# Shaping an antibody against a LuxR-type regulator

The surface this antibody covers is a patch of helices and neighbouring loops, where charged side chains lie beside hydrophobic ones. It belongs to a LuxR C-terminal-related transcriptional regulator from Pseudomonadota. Every structure and effect described here comes from computer prediction rather than measurement.

Target sequence: YKRLSPKESEVLRLFAEGFLVTEIAKKLNRSIKTISSQKKSAMMKLGVENDIALLNYLSSVTLSPTDKE

Starting antibody Fv: VH: QVQLQQSGSELVRPGASVKLSCKASGYTFTDFLMHWVKQRPGQGLEWIGTIRPSNGNTYYDEKFKNKATLTVDTSSSTAFMQLSSLTSEDSAVYFCTRQPLTTTPEDYGTYWGQGTLVTVSA VL: QAVVTQESALTTSPGETVTLTCRSSTGAILDIIYVNWVQEKPDHFFTGLIGDTTYRNPGVPARFSGSLIGHKAALTITGAQTEDESVYFCALSFSRVMVFGGGTKLTVL

Predicted starting complex, target first:
């Protein structure tokens, strides 16, 4: 288990909320390239290879609530 | 300063509805999720649900999906929770608390409303 | 659903260092999880202490600190005082969900 940097954590939190990389870049005032790099670095530390695997991993740390999305 | 100001105590009869408010100040309302929490003696703290003020999307714990309705008025920076079909089990203190969607350091503090006591009495 | 576990009670003495812990049934508490610590005051009033694992709210005494230790979140009171006798809750939140620990009753004798 490798620790995420604070900036990597920020990116994954927003990704889990459903924001696109372009939206995350605007919210965090970082370039799209920087956000993509931070996301990829976080994914390597988590051992996930793609966005589907990342979303599955992120859902494992949350309850399966009955929500109306 | 970040402040969550909740509406006053409610004394209501079974079967009625009540609408509680939580007015936010000192921060950008749409940059945060708003959680609602129930506290009863012996039950600990229970998460009721969450609303995302920027789009009005709601997420509820299964126990509360037919009890609570969360809304917001972004023009007044106010979140609301309506509780319906009240019973004695709904007598509790209800809190609002925010969750960050941004990364400024002052956004990471944990801030709670003062609570609203709801008493359901025949 | 995640179960969040705290010590039900801890006893310390004035001037001692005490650590309260918060553990998730899902495993190690990840960096992406918001860990909040709140103190229950009389009449069901809560004072926020620590947000996002380590961030002390403005006005909270410096003796309160938050951290991740091993796989748990921790609230450490360095030099406990008699007014610190209270119930402390940890709350974990991520995305749109929040889960609470059962609370730790801290006694300062």
């Amino acid at each position: 288990y490798k620790r995420l940097s604070p900036k990597e954590s920020e990116v994954l939190r927003l990704f889990a909320e459903g924001f696109l990389v372009t939206e995350i870049a605007k919210k965090l005032n970082r370039s799209i390239k920087t956000i993509s790099s931070q996301k990829k670095s976080a994914m390597m530390k988590l051992g996930v290879e793609n966005d589907i695997a990342l979303l599955n991993y992120l859902s494992s740390v949350t309850l399966s609530p009955t929500d109306k999305e | 300063q970040v402040q969550l100001q909740q509406s006053g105590s409610e004394l209501v009869r079974p079967g009625a509805s009540v609408k509680l408010s939580c007015k936010a100040s000192g921060y950008t309302f749409t940059d945060f999720l708003m959680h609602w929490v129930k506290q009863r003696p012996g039950q600990g703290l229970e998460w009721i649900g969450t609303i995302r003020p920027s789009n009005g999307n709601t997420y509820y714990d299964e126990k509360f999906k037919n009890k609570a309705t969360l809304t917001v008025d972004t023009s007044s920076s106010t979140a609301f929770m309506q509780l319906s079909s009240l019973t004695s089990e709904d007598s509790a203190v209800y809190f609002c608390t925010r969750q960050p969607l941004t990364t400024t350091p002052e956004d990471y503090g944990t801030y709670w409303g003062q609570g609203t006591l709801v008493t359901v009495s025949a | 659903q995640a179960v969040v576990t705290q010590e039900s009670a801890l006893t310390t003495s004035p001037g001692e260092t005490v650590t309260l812990t918060c553990r998730s049934s899902t495993g190690a508490i990840l960096d992406i999880i918001y860990v909040n610590w709140v103190q229950e005051k009389p009449d069901h009033f809560f004072t926020g202490l620590i947000g996002d694992t380590t961030y002390r709210n403005p006005g909270v005494p410096a003796r309160f600190s938050g951290s991740l230790i091993g796989h748990k979140a921790a609230l450490t009171i360095t030099g406990a005082q008699t007014e610190d006798e209270s119930v402390y809750f940890c709350a974990l939140s991520f995305s749109r969900v929040m889960v609470f620990g059962g609370g730790t009753k801290l006694t300062v004798l």

Antibody residues are marked heavy or light and numbered sequentially along each chain; unmarked residues belong to the target. Each variant is built on and compared with the reference, the best design so far, and its mutations are kept only if it becomes the new reference.

## Variant 1

Heavy R52 in CDR-H2 hydrogen-bonds to the E17 backbone and rests on F19, light I29 grazes Y1, and light F94 in CDR-L3 lies against R13 and A16. What does heavy R52→Y + light I29→M + light F94→S do?

Predicted affinity decreases sharply, and no reliable complex emerges. Losing the arginine's hydrogen bond or the phenylalanine's broad packing face could be responsible.

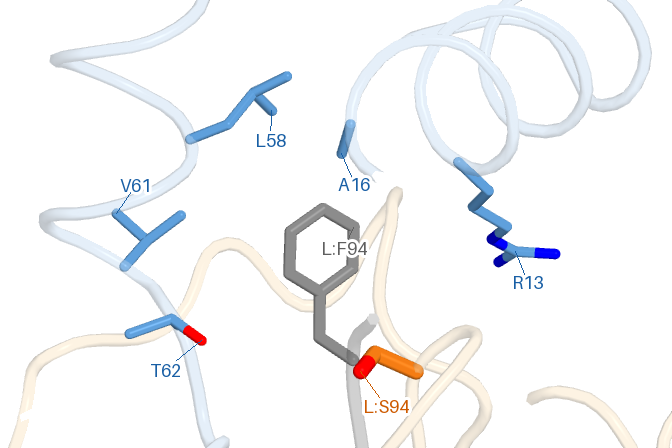
Light F94→S near target R13, A16 and L58, with the old side chain gray, the new one orange and target residues blue. Throughout, dashed lines are the polar contacts of just the one model drawn; the description keeps to bonds found in a majority of the models.

## Variant 2

In CDR-L1, light D31 forms a salt bridge with R3 and hydrogen bonds with Y1, L4 and R13, while the light I33 backbone bonds to R13. Heavy T58 has no stable contact. How does heavy T58→Q + light D31→W + light I33→F fare?

It is predicted to bind worse. Light F33 reaches V61 and L63, and light W31 lies on R3 but lacks the salt bridge and the bonds to Y1 and L4. Those polar losses probably outweigh the added packing.

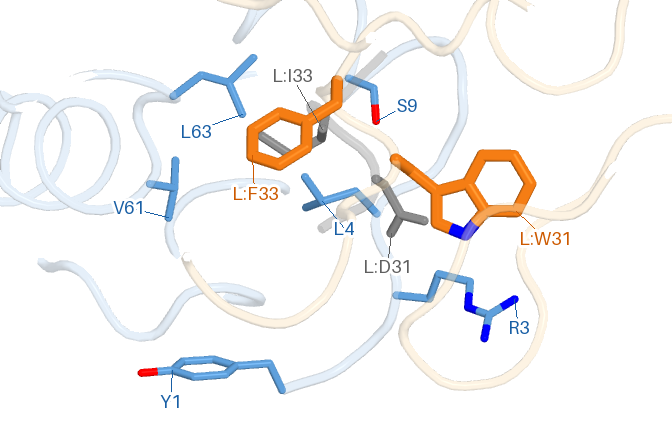
Light D31→W + light I33→F with target R3, L4, V61 and L63.

## Variant 3

Light I29 grazes Y1, light L30 sits against Y1, Y57 and V61, and light D52 in CDR-L2 forms a salt bridge with R13. What follows from light I29→Y + light L30→R + light D52→Y?

Predicted affinity decreases. The antibody shifts, with neither light Y29 nor light R30 holding the target. Light Y52 hydrogen-bonds to R13 and lies against it, but a neutral ring may be a poor substitute for an opposite charge.

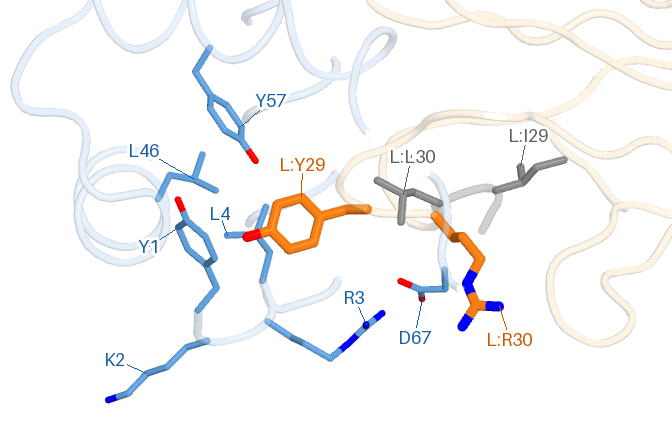
Light L30→R + light I29→Y with target Y1, R3 and Y57, the old binder overlaid on the new pose.

## Variant 4

Light D31 pairs with R3, and light V97 in CDR-L3 touches L63. What happens with two aromatic replacements, light D31→W + light V97→Y?

The variant is predicted to bind much more weakly and cannot be placed reliably on the target. Tryptophan again removes the charge facing R3, a plausible cause, though the tyrosine may contribute.

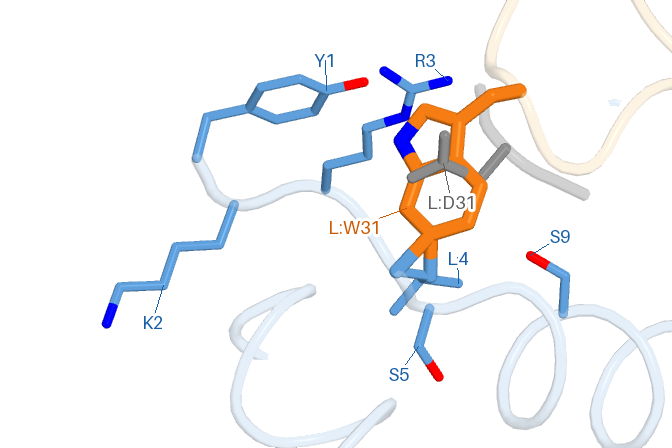
Light D31→W with target Y1, R3, L4 and S9.

## Variant 5

Heavy L101 in CDR-H3 rests on E17, light D31 holds R3 and its neighbours, and light Y34 lies against R13. What is the effect of heavy L101→I + light D31→V + light Y34→N?

Predicted affinity decreases greatly, leaving no dependable pose. Valine cannot form a salt bridge and asparagine has no ring, so the hold on both target arginines may suffer.

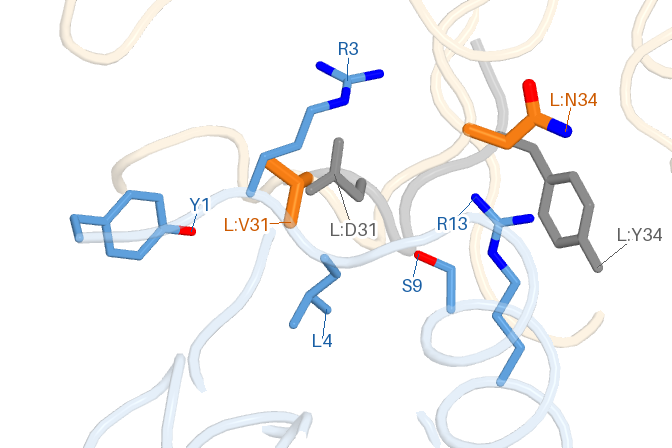
Light D31→V + light Y34→N with target R3, L4 and R13.

## Variant 6

Light V97 and light V99, both in CDR-L3, touch L63 in the target's C-terminal loop. How does light V97→F + light V99→M compare?

It is predicted to bind more tightly and becomes the reference. Light F97 spans V61, T62 and L63, light M99 stays on L63, and light L92 joins it there. Larger hydrophobic side chains seem to cover this loop more fully than the short valines.

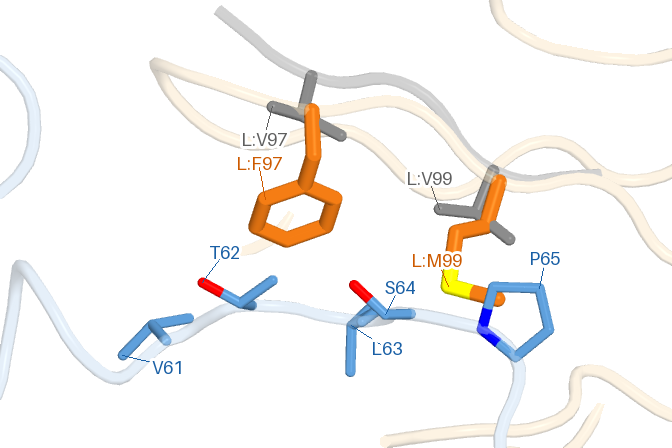
Light V97→F + light V99→M with target V61, T62 and L63.

## Variant 7

Light L30 contacts Y1 and V61, light D52 pairs with R13, and light F97 covers V61 to L63. What comes of light L30→A + light D52→G + light F97→L?

This design is predicted to bind far worse. Light A30 and light L97 only skim the target, and light G52 offers R13 no partner. Removing packing and a salt bridge together probably explains the drop.

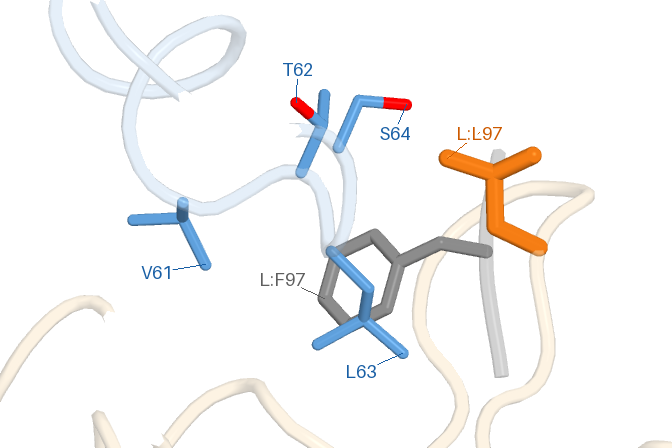
Light F97→L with target V61, T62, L63 and S64.

## Variant 8

In CDR-H3, heavy T103 touches E10 and L28, while heavy D107 has no lasting contact. Light I33 touches L63 and bonds to R13 through its backbone. What does heavy T103→I + heavy D107→Y + light I33→Y do?

Predicted affinity increases, and all three mutations enter the reference. Light Y33 keeps the old contacts and adds a hydrogen bond to the V61 backbone. Heavy I103 rests on E10, and heavy Y107 stays free. Tyrosine's mix of ring and hydroxyl may suit the C-terminal loop, though its share is not isolated.

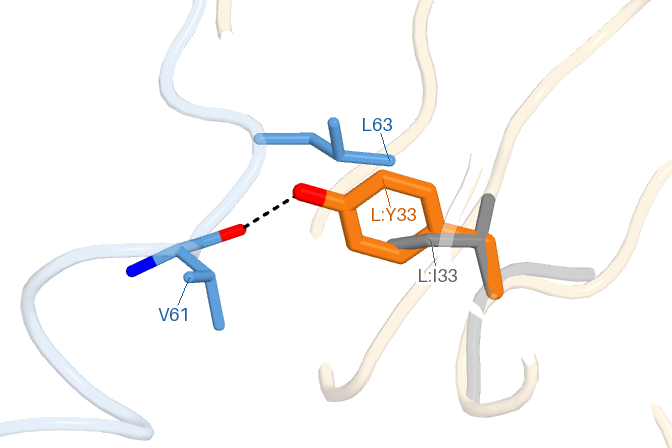
Light I33→Y with target V61 and L63.

## Variant 9

Heavy T58 and heavy T104 make no stable contact, and light S93 only brushes L63. How does heavy T58→V + heavy T104→Y + light S93→W fare?

The variant is predicted to bind better and takes over as the reference. Heavy Y104 lies against K7, while heavy V58 and light W93 add little direct contact. Elsewhere heavy S54 gains a hydrogen bond to K27, and heavy L101 leaves E17. A ring against lysine's hydrocarbon stem could help, as could the rearrangement.

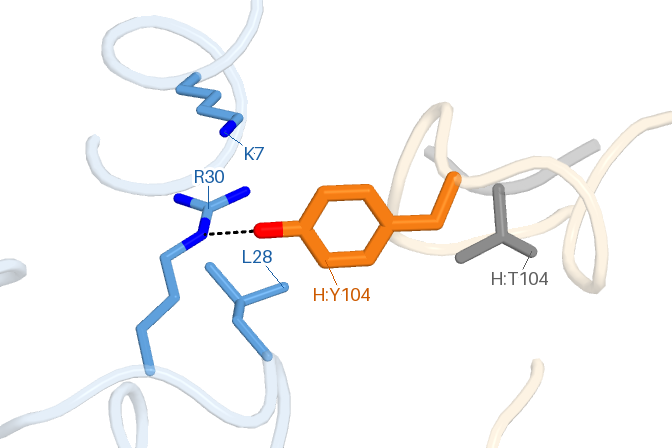
Heavy T104→Y with target K7, L28 and R30.

## Variant 10

Light T54 in CDR-L2 has no persistent target contact, nor do light R96 and light M98 in CDR-L3. What happens with light T54→S + light R96→Y + light M98→G?

Predicted affinity decreases steeply. Light Y96 grazes E17, light G98 grazes L63 and P65, and the bond from heavy S54 to K27 disappears. The replaced residues may support loop shape without holding the target themselves.

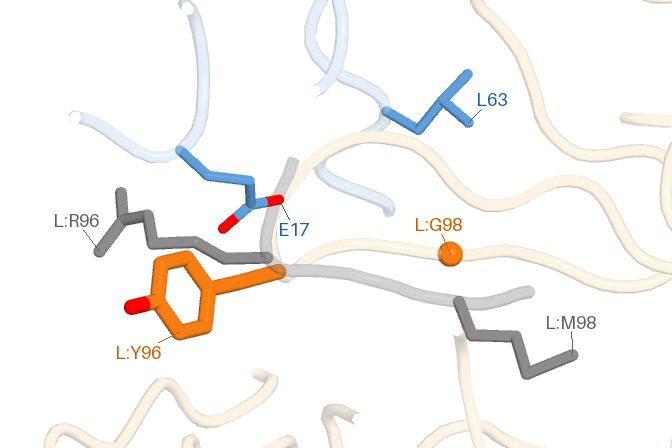
Light R96→Y + light M98→G with target E17 and L63.

## Variant 11

Heavy Q99 in CDR-H3, like light R96, lacks a regular partner on the target. What does heavy Q99→R + light R96→Y bring?

The pair is predicted to bind much more weakly. Heavy R99 forms a salt bridge with E17 and light Y96 bonds to its backbone, but heavy R52 loses its own bridge to E17, and heavy S54 releases K27. The new contacts may displace more useful ones.

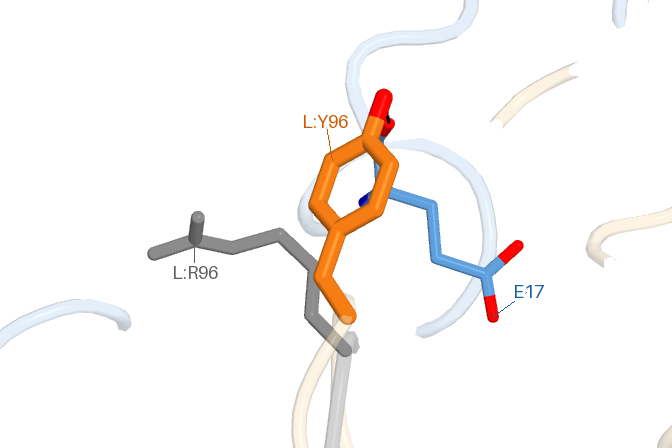
Light R96→Y with target E17.

## Variant 12

Light F97 rests on S64 in the current reference, while heavy Q99 and light R96 are unengaged. What is the result of heavy Q99→R + light R96→Y + light F97→A?

Predicted affinity decreases, though less than in variant 11. Heavy R99 again takes over the E17 salt bridge from heavy R52, and light A97 scarcely reaches L63 and S64. The contacts do not clearly explain why alanine softens the loss.

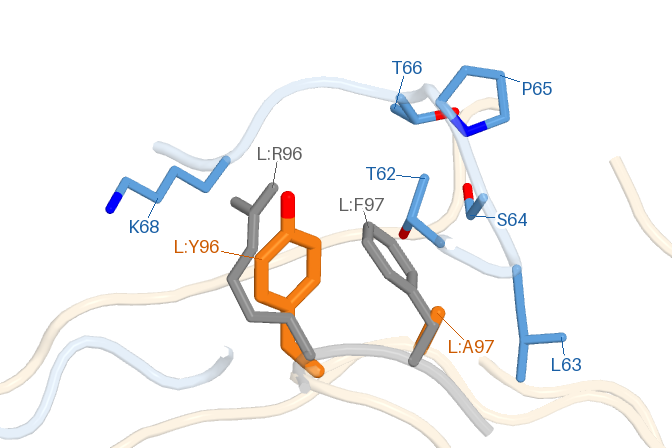
Light F97→A + light R96→Y with target L63, S64 and K68.

## Variant 13

Neither heavy P100 in CDR-H3 nor light R96 holds the target. How does heavy P100→N + light R96→Y compare with the reference?

It is predicted to bind far worse. Heavy N100 finds no partner, light Y96 leans on E17, and heavy S54 loses K27. Removing proline may loosen the loop, although light R96→Y also recurs in other losses.

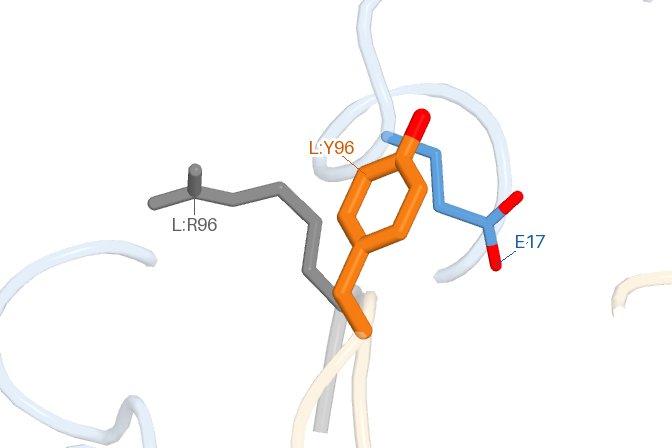
Light R96→Y beside target E17.

## Variant 14

Heavy N57 in CDR-H2, heavy Q99 and light R96 all lack stable contacts. What follows from heavy N57→S + heavy Q99→R + light R96→Y?

Predicted affinity decreases by a wide margin. Heavy R99 and light Y96 both engage E17, heavy S57 remains free, and the heavy S54 bond to K27 is lost. Extra bonds at E17 apparently fail to offset changes nearby.

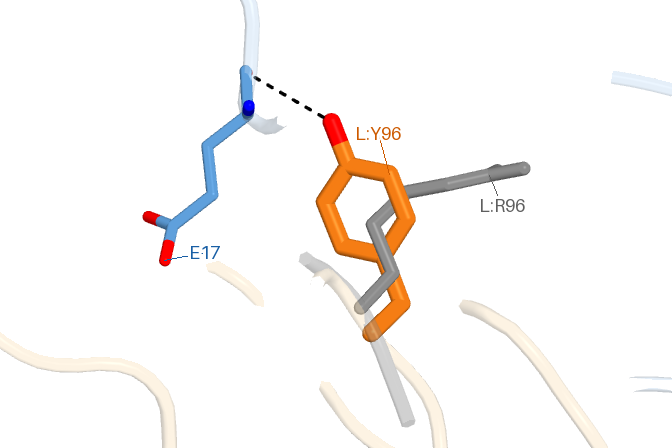
Light R96→Y shown with target E17.

## Variant 15

With light R96 left in place, what does heavy N57→S + heavy Q99→R do at these two noncontacting positions?

This variant is predicted to bind much more weakly too. Neither new side chain holds the target, yet heavy R52 loses its E17 salt bridge and heavy S54 its K27 bond. The damage needs no mutation at light R96 and may arise indirectly, through loop positioning.

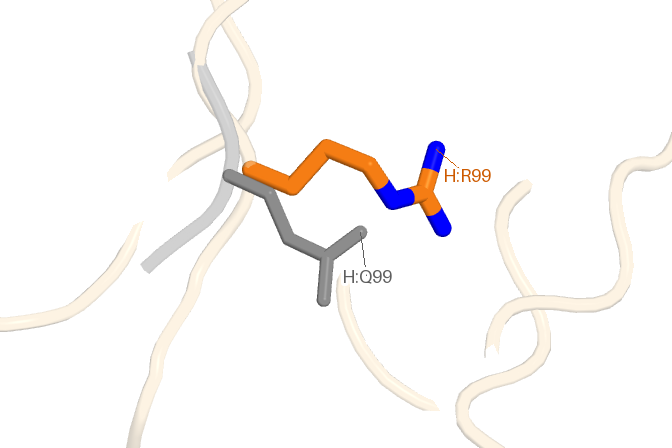
Heavy Q99→R, with the old binder overlaid on the new pose and no target residue near enough to draw.

## Variant 16

Light D31 pairs with R3, light I32 lies on L12, and light Y33 contacts V61 and L63. Their backbones all bond to R13. What is the effect of light D31→Y + light I32→E + light Y33→L?

Predicted affinity decreases drastically, with no trustworthy pose. Likely causes include the lost salt bridge, a charge placed beside hydrophobic L12, and the loss of the hydrogen bond to V61.

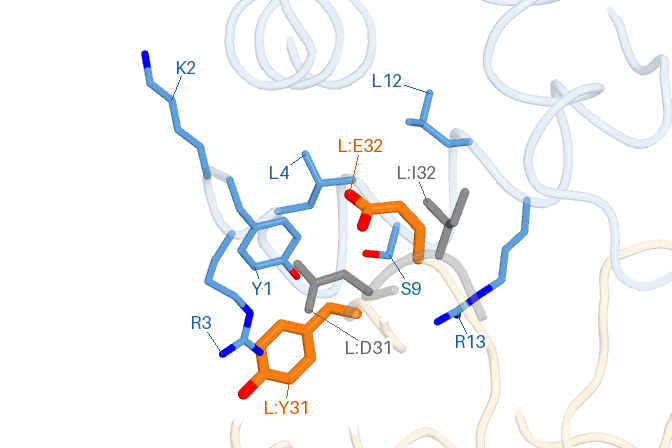
Light D31→Y + light I32→E with target R3, L12 and R13, the variant overlaid on the earlier pose.

## Variant 17

Heavy L101 now only skims E10, L14, K27 and L28, and light F97 sits on S64. How does heavy L101→T + light F97→L fare?

It is predicted to bind worse. Heavy T101 brushes only E10, light L97 touches L63 and S64, and heavy S54 releases K27. Smaller side chains may fill the interface less well, though the contacts offer limited evidence.

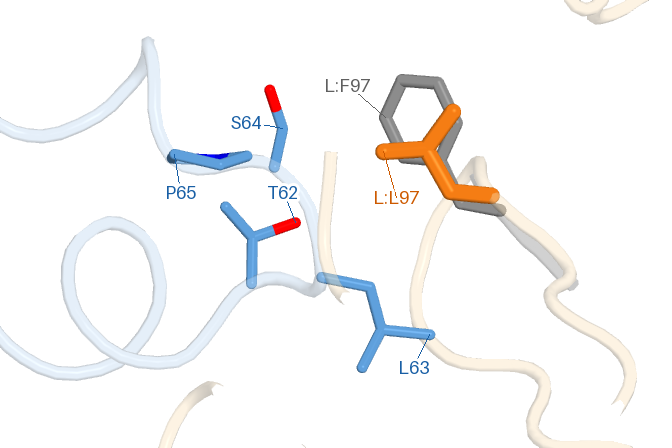
Light F97→L with target T62, L63, S64 and P65.

## Variant 18

Heavy R52 pairs with E17 and lies on F19, heavy Y59 hydrogen-bonds to E17, and heavy I103 touches P6 while its backbone bonds to E10. What does heavy R52→L + heavy Y59→W + heavy I103→A do?

Predicted affinity decreases greatly. Heavy L52 keeps F19, but neither it nor heavy W59 holds E17, and heavy A103 retains only the backbone bond. The missing polar partners for E17 probably matter, perhaps along with the lost packing on P6.

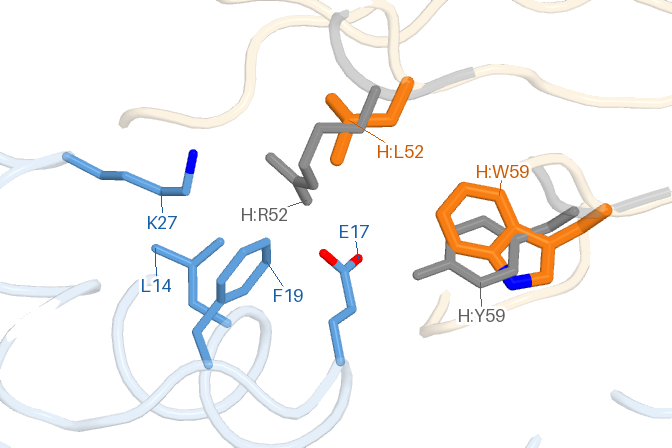
Heavy R52→L + heavy Y59→W with target E17, F19 and K27.

## The resulting design

The best design is variant 9, predicted to bind far more tightly than the start. It carries heavy T58→V + heavy T103→I + heavy T104→Y + heavy D107→Y + light I33→Y + light S93→W + light V97→F + light V99→M.

Final sequence: VH: QVQLQQSGSELVRPGASVKLSCKASGYTFTDFLMHWVKQRPGQGLEWIGTIRPSNGNVYYDEKFKNKATLTVDTSSSTAFMQLSSLTSEDSAVYFCTRQPLTIYPEYYGTYWGQGTLVTVSA VL: QAVVTQESALTTSPGETVTLTCRSSTGAILDIYYVNWVQEKPDHFFTGLIGDTTYRNPGVPARFSGSLIGHKAALTITGAQTEDESVYFCALWFSRFMMFGGGTKLTVL

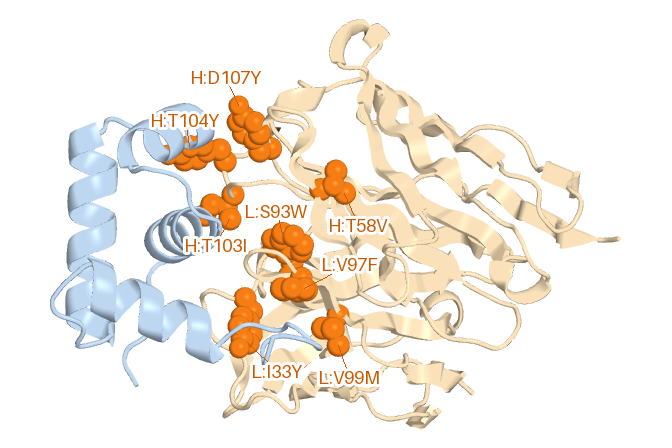
The final complex, with the target pale blue, the binder pale orange and side chains that differ from the start as orange spheres.

## What this target wants

The predictions favor complementary charges: light D31 facing R3, light D52 facing R13, and heavy R52 facing E17, supported by a hydrogen bond from heavy Y59. They also favor enclosing R13 with the CDR-L1 backbone and the rings of light Y34 and light F94.

Around these anchors, they favor hydrophobic or aromatic side chains: light L30, light Y33 and light F97 along V61 to S64, light I32 on L12, and heavy I103 and heavy Y104 on P6 and K7. Because the mutations come in groups, each position's share remains an inference.

The predictions argue against removing the charged anchors, shrinking the packing side chains, or crowding E17 with new partners. They also favor leaving heavy Q99 and light R96 alone, although neither holds the target in the final complex.